Biochemist: The target is a type II toxin-antitoxin system Phd/YefM family antitoxin from a Gammaproteobacteria bacterium.

Target sequence: MSANGCCLYRAEMGYSRRELLRELPSAVSPYETSLQDDGVVAISCNGRLARLVISNDRNRRIGSLSLPVIDVTIDFENFTERQYAEFVERFRTRLHRGGG

Starting minibinder: MSREEKLRELAELMLKVLEGNLELVEEVEKLREKYIEEGVIGNGLPSKDIREQIESLSDEELKENSRLMIEKGEVSVYMSTFYEIMKVFVRRNQ

The two are predicted to dock like this:
């Protein structure tokens, strides 16, 4: 079954990798998080699985400021559309930086 | 309004404060509080390092960085930074 529509989330986030990993467990509660050996974060609850990948941990210069940014990709398995929407809304709301 | 349109609206209002319209601070705070309640933005603070960078800037640099953030479409990623810039400007100029 294709997961291409509602089963993939991508965002730039104004975090470093370390900052995101520190805040992620509380941001995705009550899902459980597990940092895998390959660096993927497994986020799971009752047979639903979201796999989060952080890439391109870097700083972006805007004028005089040097600000952290990462690319985040989340792949979803066994989520309904409602579960996906709720997860993404909660993820964005509970992470305290950026607008969206 | 779309989520992106709401973010742009808030950023443009904050830029007006940075351009010297300090009377608009209350309007910024009300709109920001509304959008936090709606889940459009978070209410967190930027890191200590980012706050220190902001504090090191002159008033003109605060304005210039804010204009650049809007021009480059970076406000959605760094809204908390933009808000902190405005707060530092207001503190210095009230």

Structural biologist: All structures and effects on binding here are computed, not measured.

Biochemist: The first mutant combines G39→D, L45→Q, L68→S and V77→Y in the binder. V77 rests against target M13, while the other three, in order, only graze target T93, R97 and the I62/G63 pair. What happens to predicted affinity?

Structural biologist: It falls, so the starting design remains our reference. Y77 trades target M13 for a hydrogen bond to E12, D39 settles against target T93, and Q45 has no lasting contact. No single substitution can be blamed.

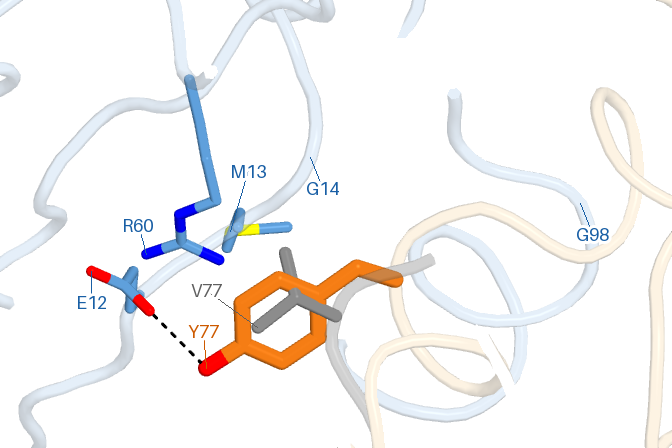
V77→Y near target E12 and M13, with the old side chain gray, the new one orange and target residues blue. Dashes in these pictures mark polar contacts in a single prediction; only those that persist from model to model count as bonds in the text.

Biochemist: Y78, in binder helix 5, lies against target G14, I62 and L67 and hydrogen-bonds to the P68 backbone. What does Y78→R do to the modelled strength of the complex?

Structural biologist: It weakens it. Arginine keeps the target L67 and P68 contacts but loses G14 and I62, and brings positive charge near target R60. Poorer packing and repulsion probably both contribute.

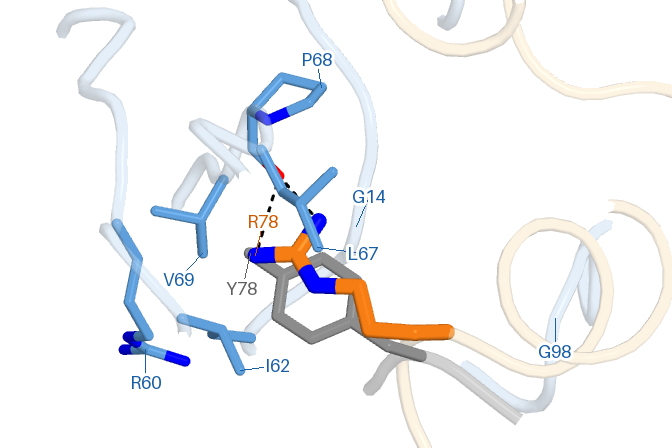
Y78→R among target G14, R60, I62, L67 and P68.

Biochemist: L68, in binder helix 4, just brushes target I62 and G63. Is the L68→E mutant predicted to bind more tightly than the reference?

Structural biologist: No, about as tightly. Glutamate meets target I62 and hydrogen-bonds to the G63 backbone, but the cost of shedding water may cancel any gain.

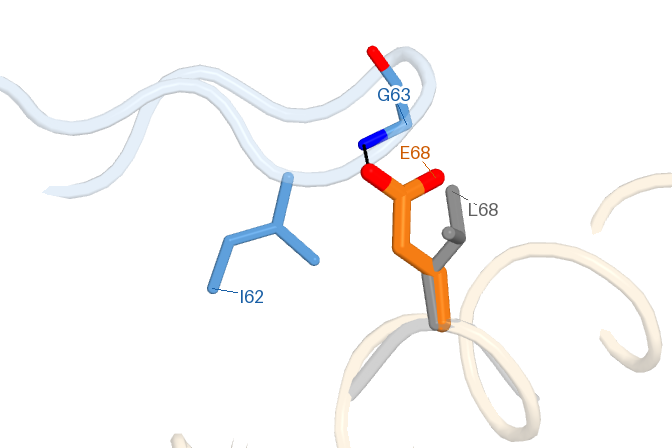
L68→E beside target I62 and G63.

Biochemist: Binder S76 skims target G99 and G100. What is the expected effect of S76→T?

Structural biologist: Essentially none. Threonine makes no persistent contact, and serine probably had little to lose.

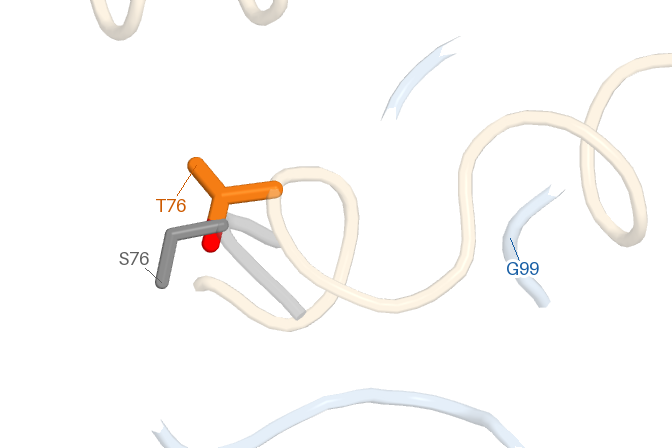
S76→T near target G99.

Biochemist: What does Y78→V, removing the ring from target G14, I62 and L67, do to predicted affinity?

Structural biologist: It reduces it sharply. Valine reaches only target L67, and the backbone hydrogen bond disappears. Binder L57, V77 and T81 also lose contacts, suggesting that the large ring helps seat the surrounding interface.

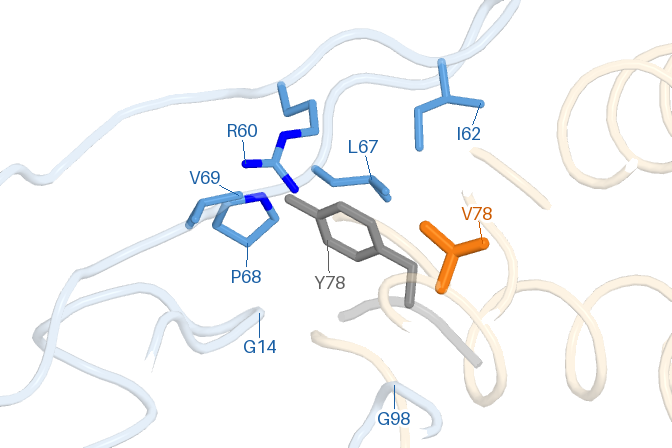
Y78→V among target G14, I62, L67 and P68.

Biochemist: And Y78→K, in that same site? How does the modelled complex hold up?

Structural biologist: It weakens. The binder shifts, and lysine lies against target Y15 and G99, forming a salt bridge with E19. That apparently cannot repay the loss of tyrosine's packing and hydrogen bond.

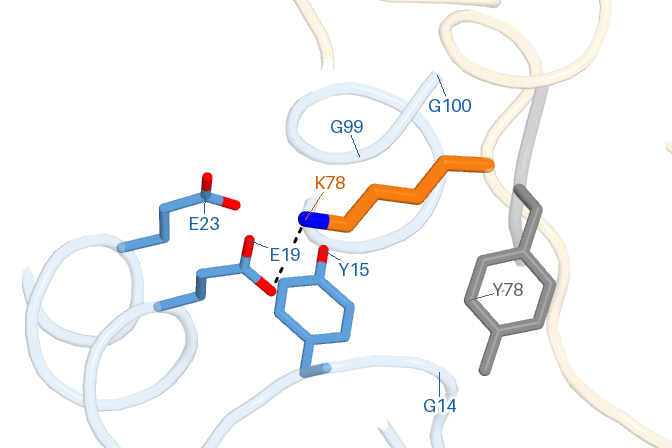
Y78→K near target Y15, E19 and G99, with the old binder laid onto the new pose.

Biochemist: Does L68→M, replacing the leucine that grazes target I62 and G63, tighten predicted binding?

Structural biologist: No, it stays level. Methionine touches both more fully, but this position seems too peripheral for that to matter.

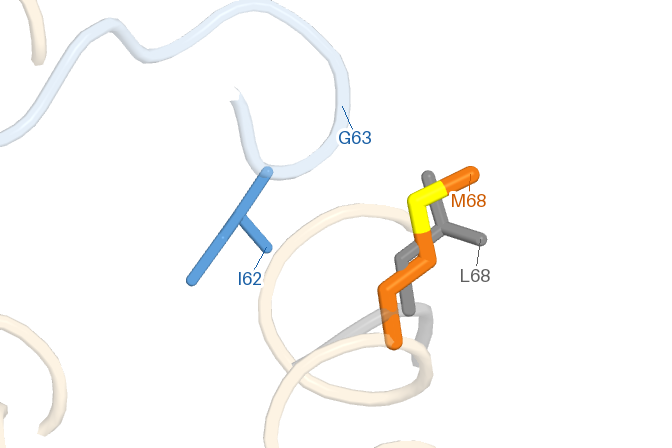
L68→M beside target I62 and G63.

Biochemist: Binder M69 leans on target I62. What should we expect from M69→I?

Structural biologist: No real effect on predicted binding. Isoleucine keeps that contact, so either hydrophobic shape seems to serve.

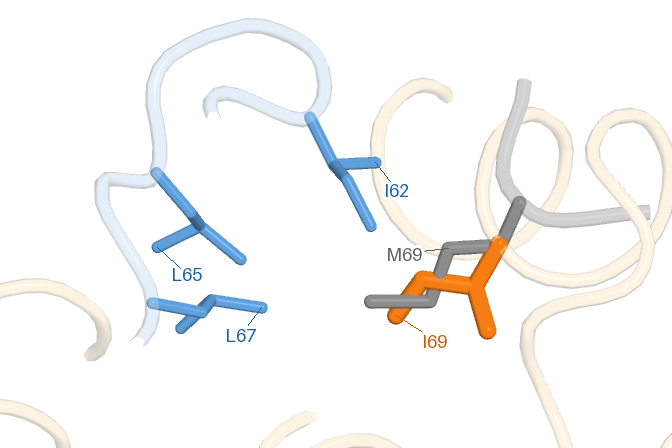
M69→I near target I62, L65 and L67.

Biochemist: N65, in binder helix 4, touches target L65 and hydrogen-bonds to the S64 backbone. What does N65→H do to predicted affinity?

Structural biologist: It raises it, and this mutant becomes the reference. Histidine keeps both interactions, adding contact with target G63 and another hydrogen bond to S64. Its polar ring plausibly fits this loop more fully.

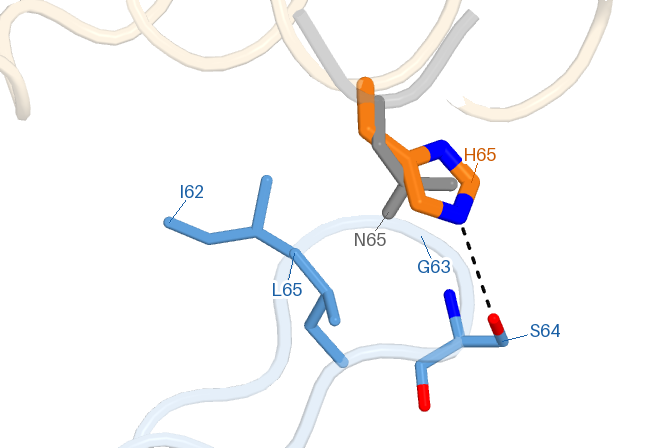
N65→H against target G63, S64 and L65.

Biochemist: Next come L7→I, I41→K, G42→L and Y78→K. Binder L7 touches target G99, I41 grazes it, and G42 skims target R92, T93, H96 and G98. Y78 occupies its usual site. What happens to the complex?

Structural biologist: It is predicted to be far weaker, with no reliable pose from which to read contacts. Losing Y78 is a likely contributor, given its earlier results, but the other substitutions may add damage.

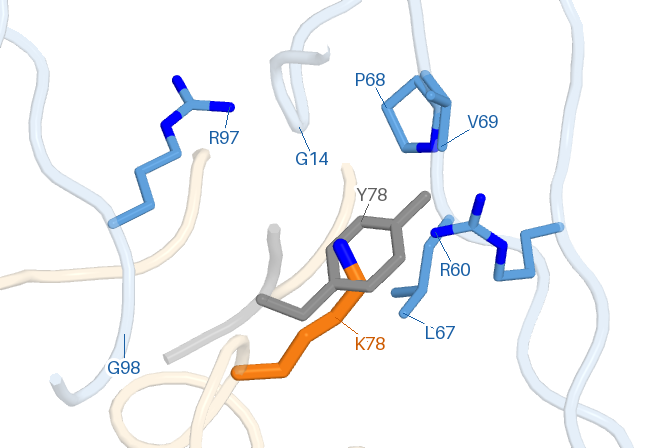
Y78→K with target G14, R60, L67 and P68.

Biochemist: Now G44→L, L45→I, L68→M and E74→D. Binder E74 forms a salt bridge with target R60 and touches I62. The others, in order, brush target H96, R97 and the I62/G63 pair. Is predicted binding tighter?

Structural biologist: No, about the same, so none is kept. L44 reaches target L95 and R97, and M68 meets target I62 and G63. D74 preserves the salt bridge, which may explain why shortening the acid is tolerated.

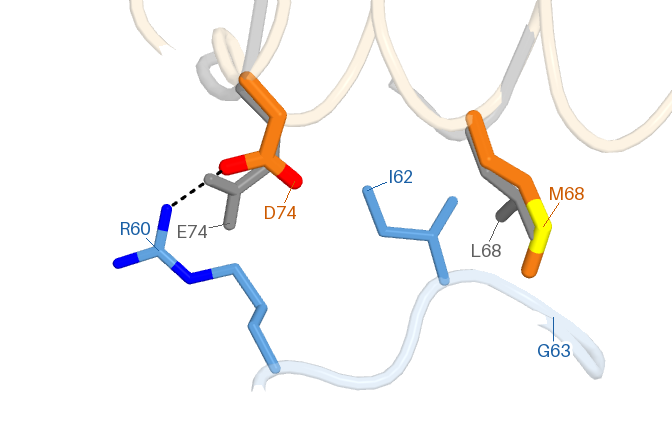
E74→D and L68→M near target R60, I62 and G63.

Biochemist: E38, in binder helix 2, hardly reaches target E89. What is expected of E38→D?

Structural biologist: No effect on binding is expected. The shorter acid has no stable contact, consistent with a position outside the main interface.

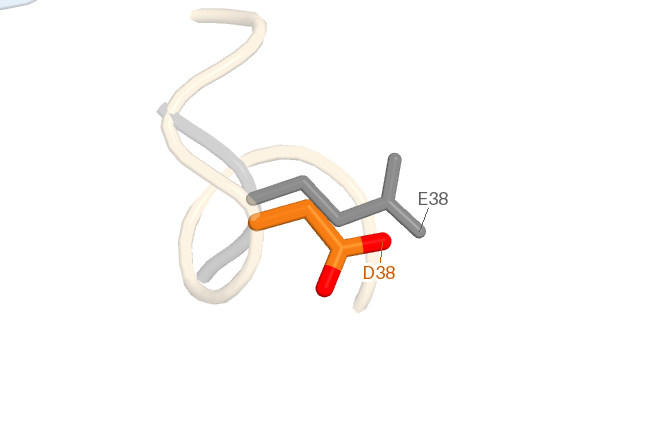
E38→D, with the old binder laid onto the new pose and no target residue close enough to draw.

Biochemist: Take L57→V, E74→D, S76→Y and M79→Y. Binder L57 touches target L65, E74 pairs with target R60, S76 shares a backbone hydrogen bond with target G99, and M79 meets target G98. Where does predicted affinity go?

Structural biologist: It holds steady, and the reference stands. V57 loses target L65, but the other three keep those interactions, and small contacts appear elsewhere. Tyrosine probably suits position 76 well enough because that bond uses only backbone atoms.

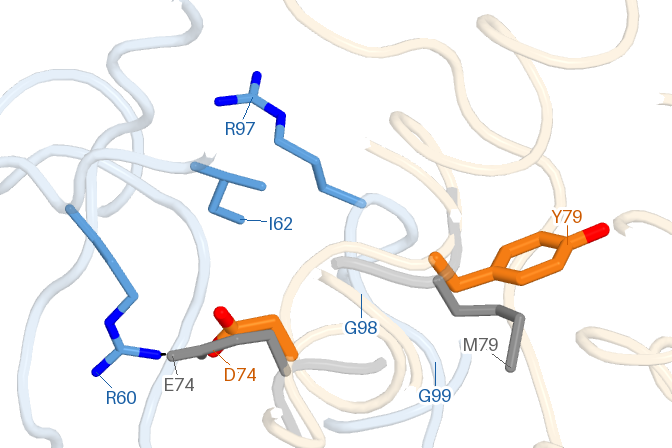
E74→D and M79→Y near target R60, I62 and G98.

Biochemist: What about H65→S, E74→H, V77→T and M79→I? The old residues engage, in order, the target's G63–L65 stretch, R60 and I62, M13, and G98. How strong is the modelled complex?

Structural biologist: Stronger, and all four pass into the new reference. S65 keeps target L65 and the S64 backbone bond. H74 hydrogen-bonds to target R60 instead of forming a salt bridge, and still touches I62. T77 retains target M13 and hydrogen-bonds to E12, while I79 only grazes target H96. Binder L57 and E61 also gain contact with target S64. Adding a hydroxyl to valine's shape is an attractive explanation, but nothing isolates it.

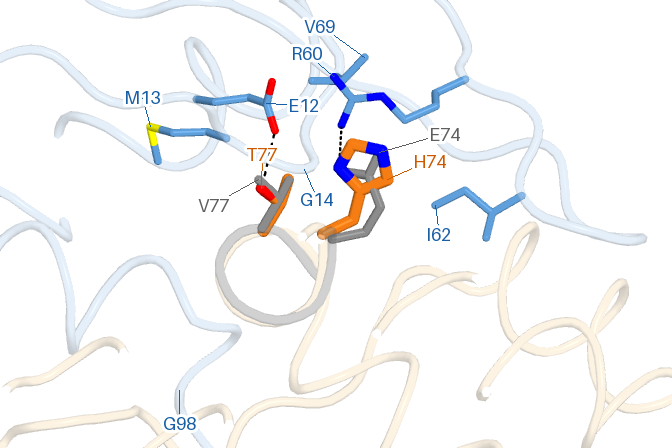
V77→T and E74→H near target E12, M13, R60 and I62.

Biochemist: Binder L45, in a loop, brushes target R97. Is L45→I predicted to bind more tightly?

Structural biologist: No, just as tightly. Isoleucine makes the same glancing contact, so branching probably matters little here.

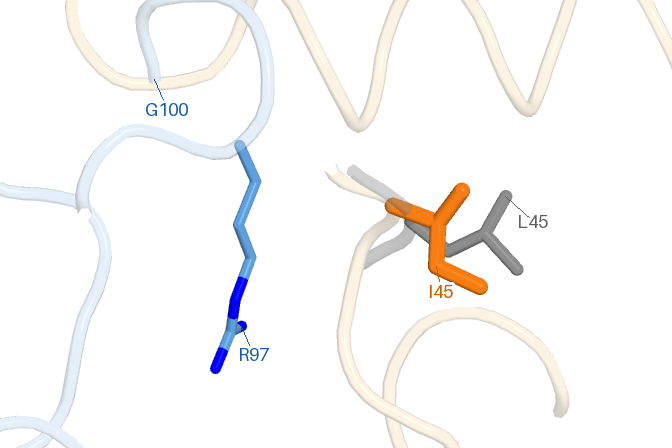
L45→I near target R97 and G100.

Biochemist: Consider I54→V, L57→M, L68→I and Y78→R. Binder I54 grazes target L65, L57 touches target S64 and L65, L68 skims target I62 and G63, and Y78 sits against target G14, I62 and L67. What is the expected effect?

Structural biologist: Binding is expected to diminish greatly. The first three keep their contacts, but the pose shifts. R78 hydrogen-bonds to the target's G14 and P68 backbones yet loses I62, and binder I50 and S65 each lose a contact. Y78→R is the main suspect, having hurt alone, though it may not explain the whole drop.

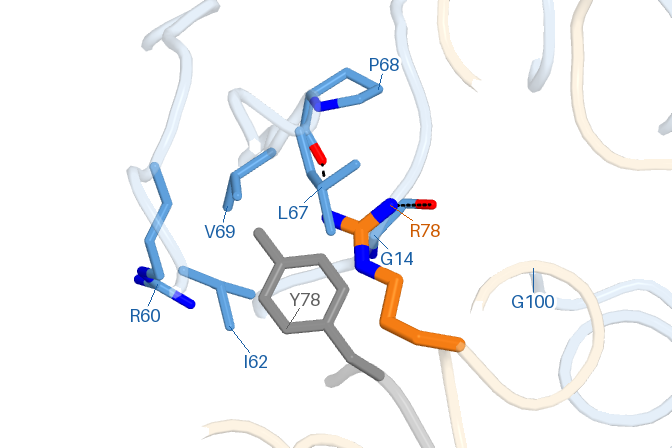
Y78→R among target G14, I62, L67 and P68.

Biochemist: Binder H74 lies against target R60 and I62, hydrogen-bonding to the arginine. What does H74→Y do to predicted affinity?

Structural biologist: It leaves it alone. Tyrosine covers both residues without that bond, while binder S65 gains one to the target I62 backbone. Packing may matter more here than a particular polar interaction.

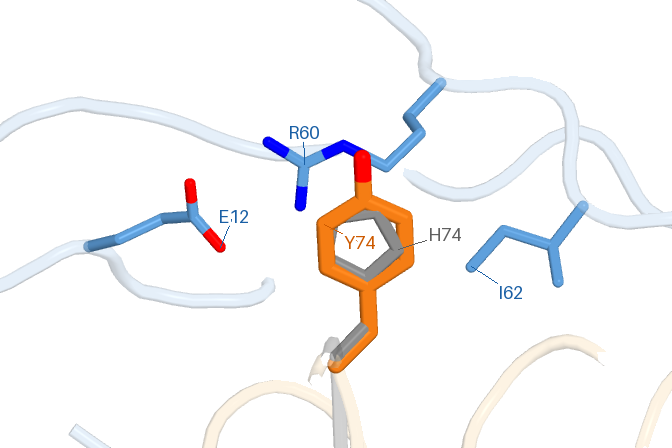
H74→Y near target E12, R60 and I62.

Biochemist: In this reference, M69 still rests on target I62. What does M69→I do to the modelled complex now?

Structural biologist: Nothing notable. Isoleucine holds target I62, and binder L68 joins it, while H74 loses its hydrogen bond to target R60. Again, a hydrophobic contact seems sufficient.

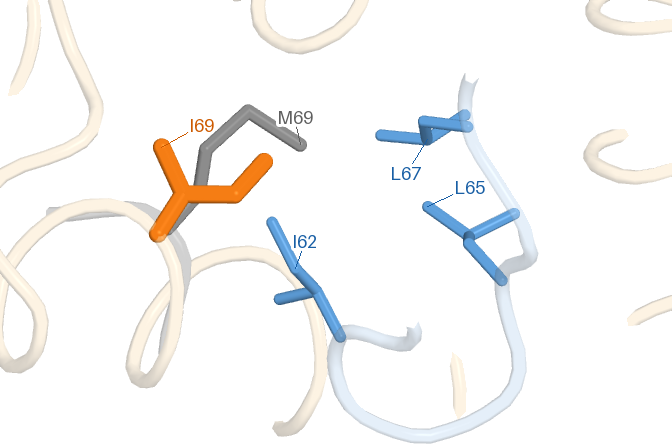
M69→I beside target I62, L65 and L67.

Biochemist: Binder I41, in a loop, just skims target T93 and H96. Does I41→V tighten predicted binding?

Structural biologist: No, it is about level. Valine has no lasting contact. Binder S76 and S80 gain backbone hydrogen bonds to target G99 and R97, and the contacts don't explain why that brings no gain.

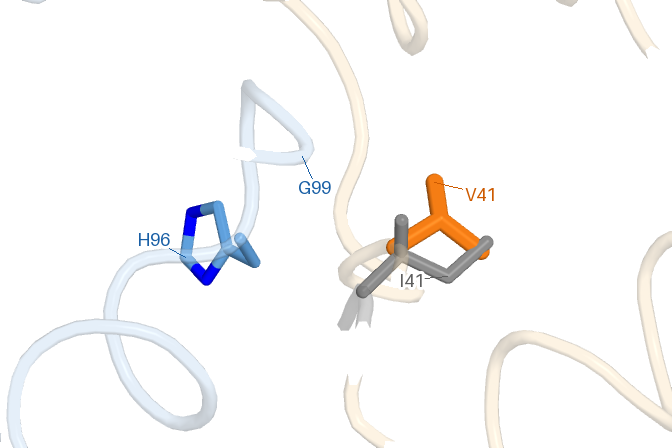
I41→V near target H96 and G99.

Biochemist: Which design comes out best overall?

Structural biologist: The one carrying N65→S, reached by way of histidine, with E74→H, V77→T and M79→I. It is predicted to bind better than the start, with a confidently modelled interface.

Its sequence: MSREEKLRELAELMLKVLEGNLELVEEVEKLREKYIEEGVIGNGLPSKDIREQIESLSDEELKESSRLMIEKGHVSTYISTFYEIMKVFVRRNQ

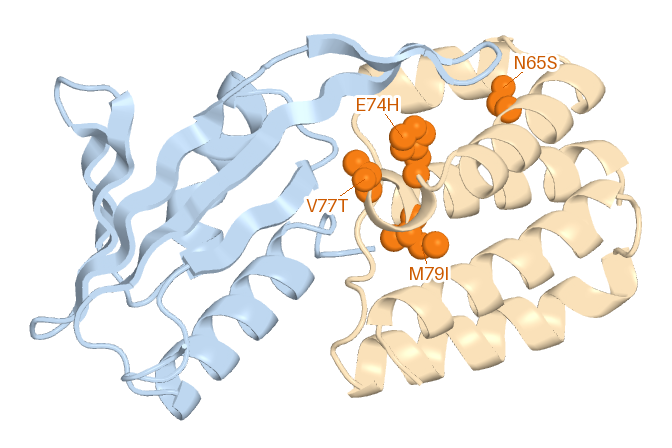
The whole final complex, with the target pale blue, the binder pale orange and side chains differing from the start as orange spheres.

Biochemist: So what does this target want from a binder?

Structural biologist: Above all, the predictions favor tyrosine at binder 78, against target G14, I62 and L67 and hydrogen-bonded to the P68 backbone. Around it, the best design covers the target's I62, L65, L67 and P68 with I50, L57, M69 and T81. Position 69 accepts methionine or isoleucine.

At binder 65, they favor a polar side chain that hydrogen-bonds to the target S64 backbone. Histidine helps alone, while serine succeeds as part of a group. That group also supplies T77 against target E12 and M13, and H74 against target R60 and I62, where tyrosine does equally well and a salt bridge appears unnecessary.

Substitutions at binder 38, 41, 45, 68 and 76 change little when made alone. Avoid a small or positively charged residue at 78: in these models, new polar contacts never make up for the missing ring.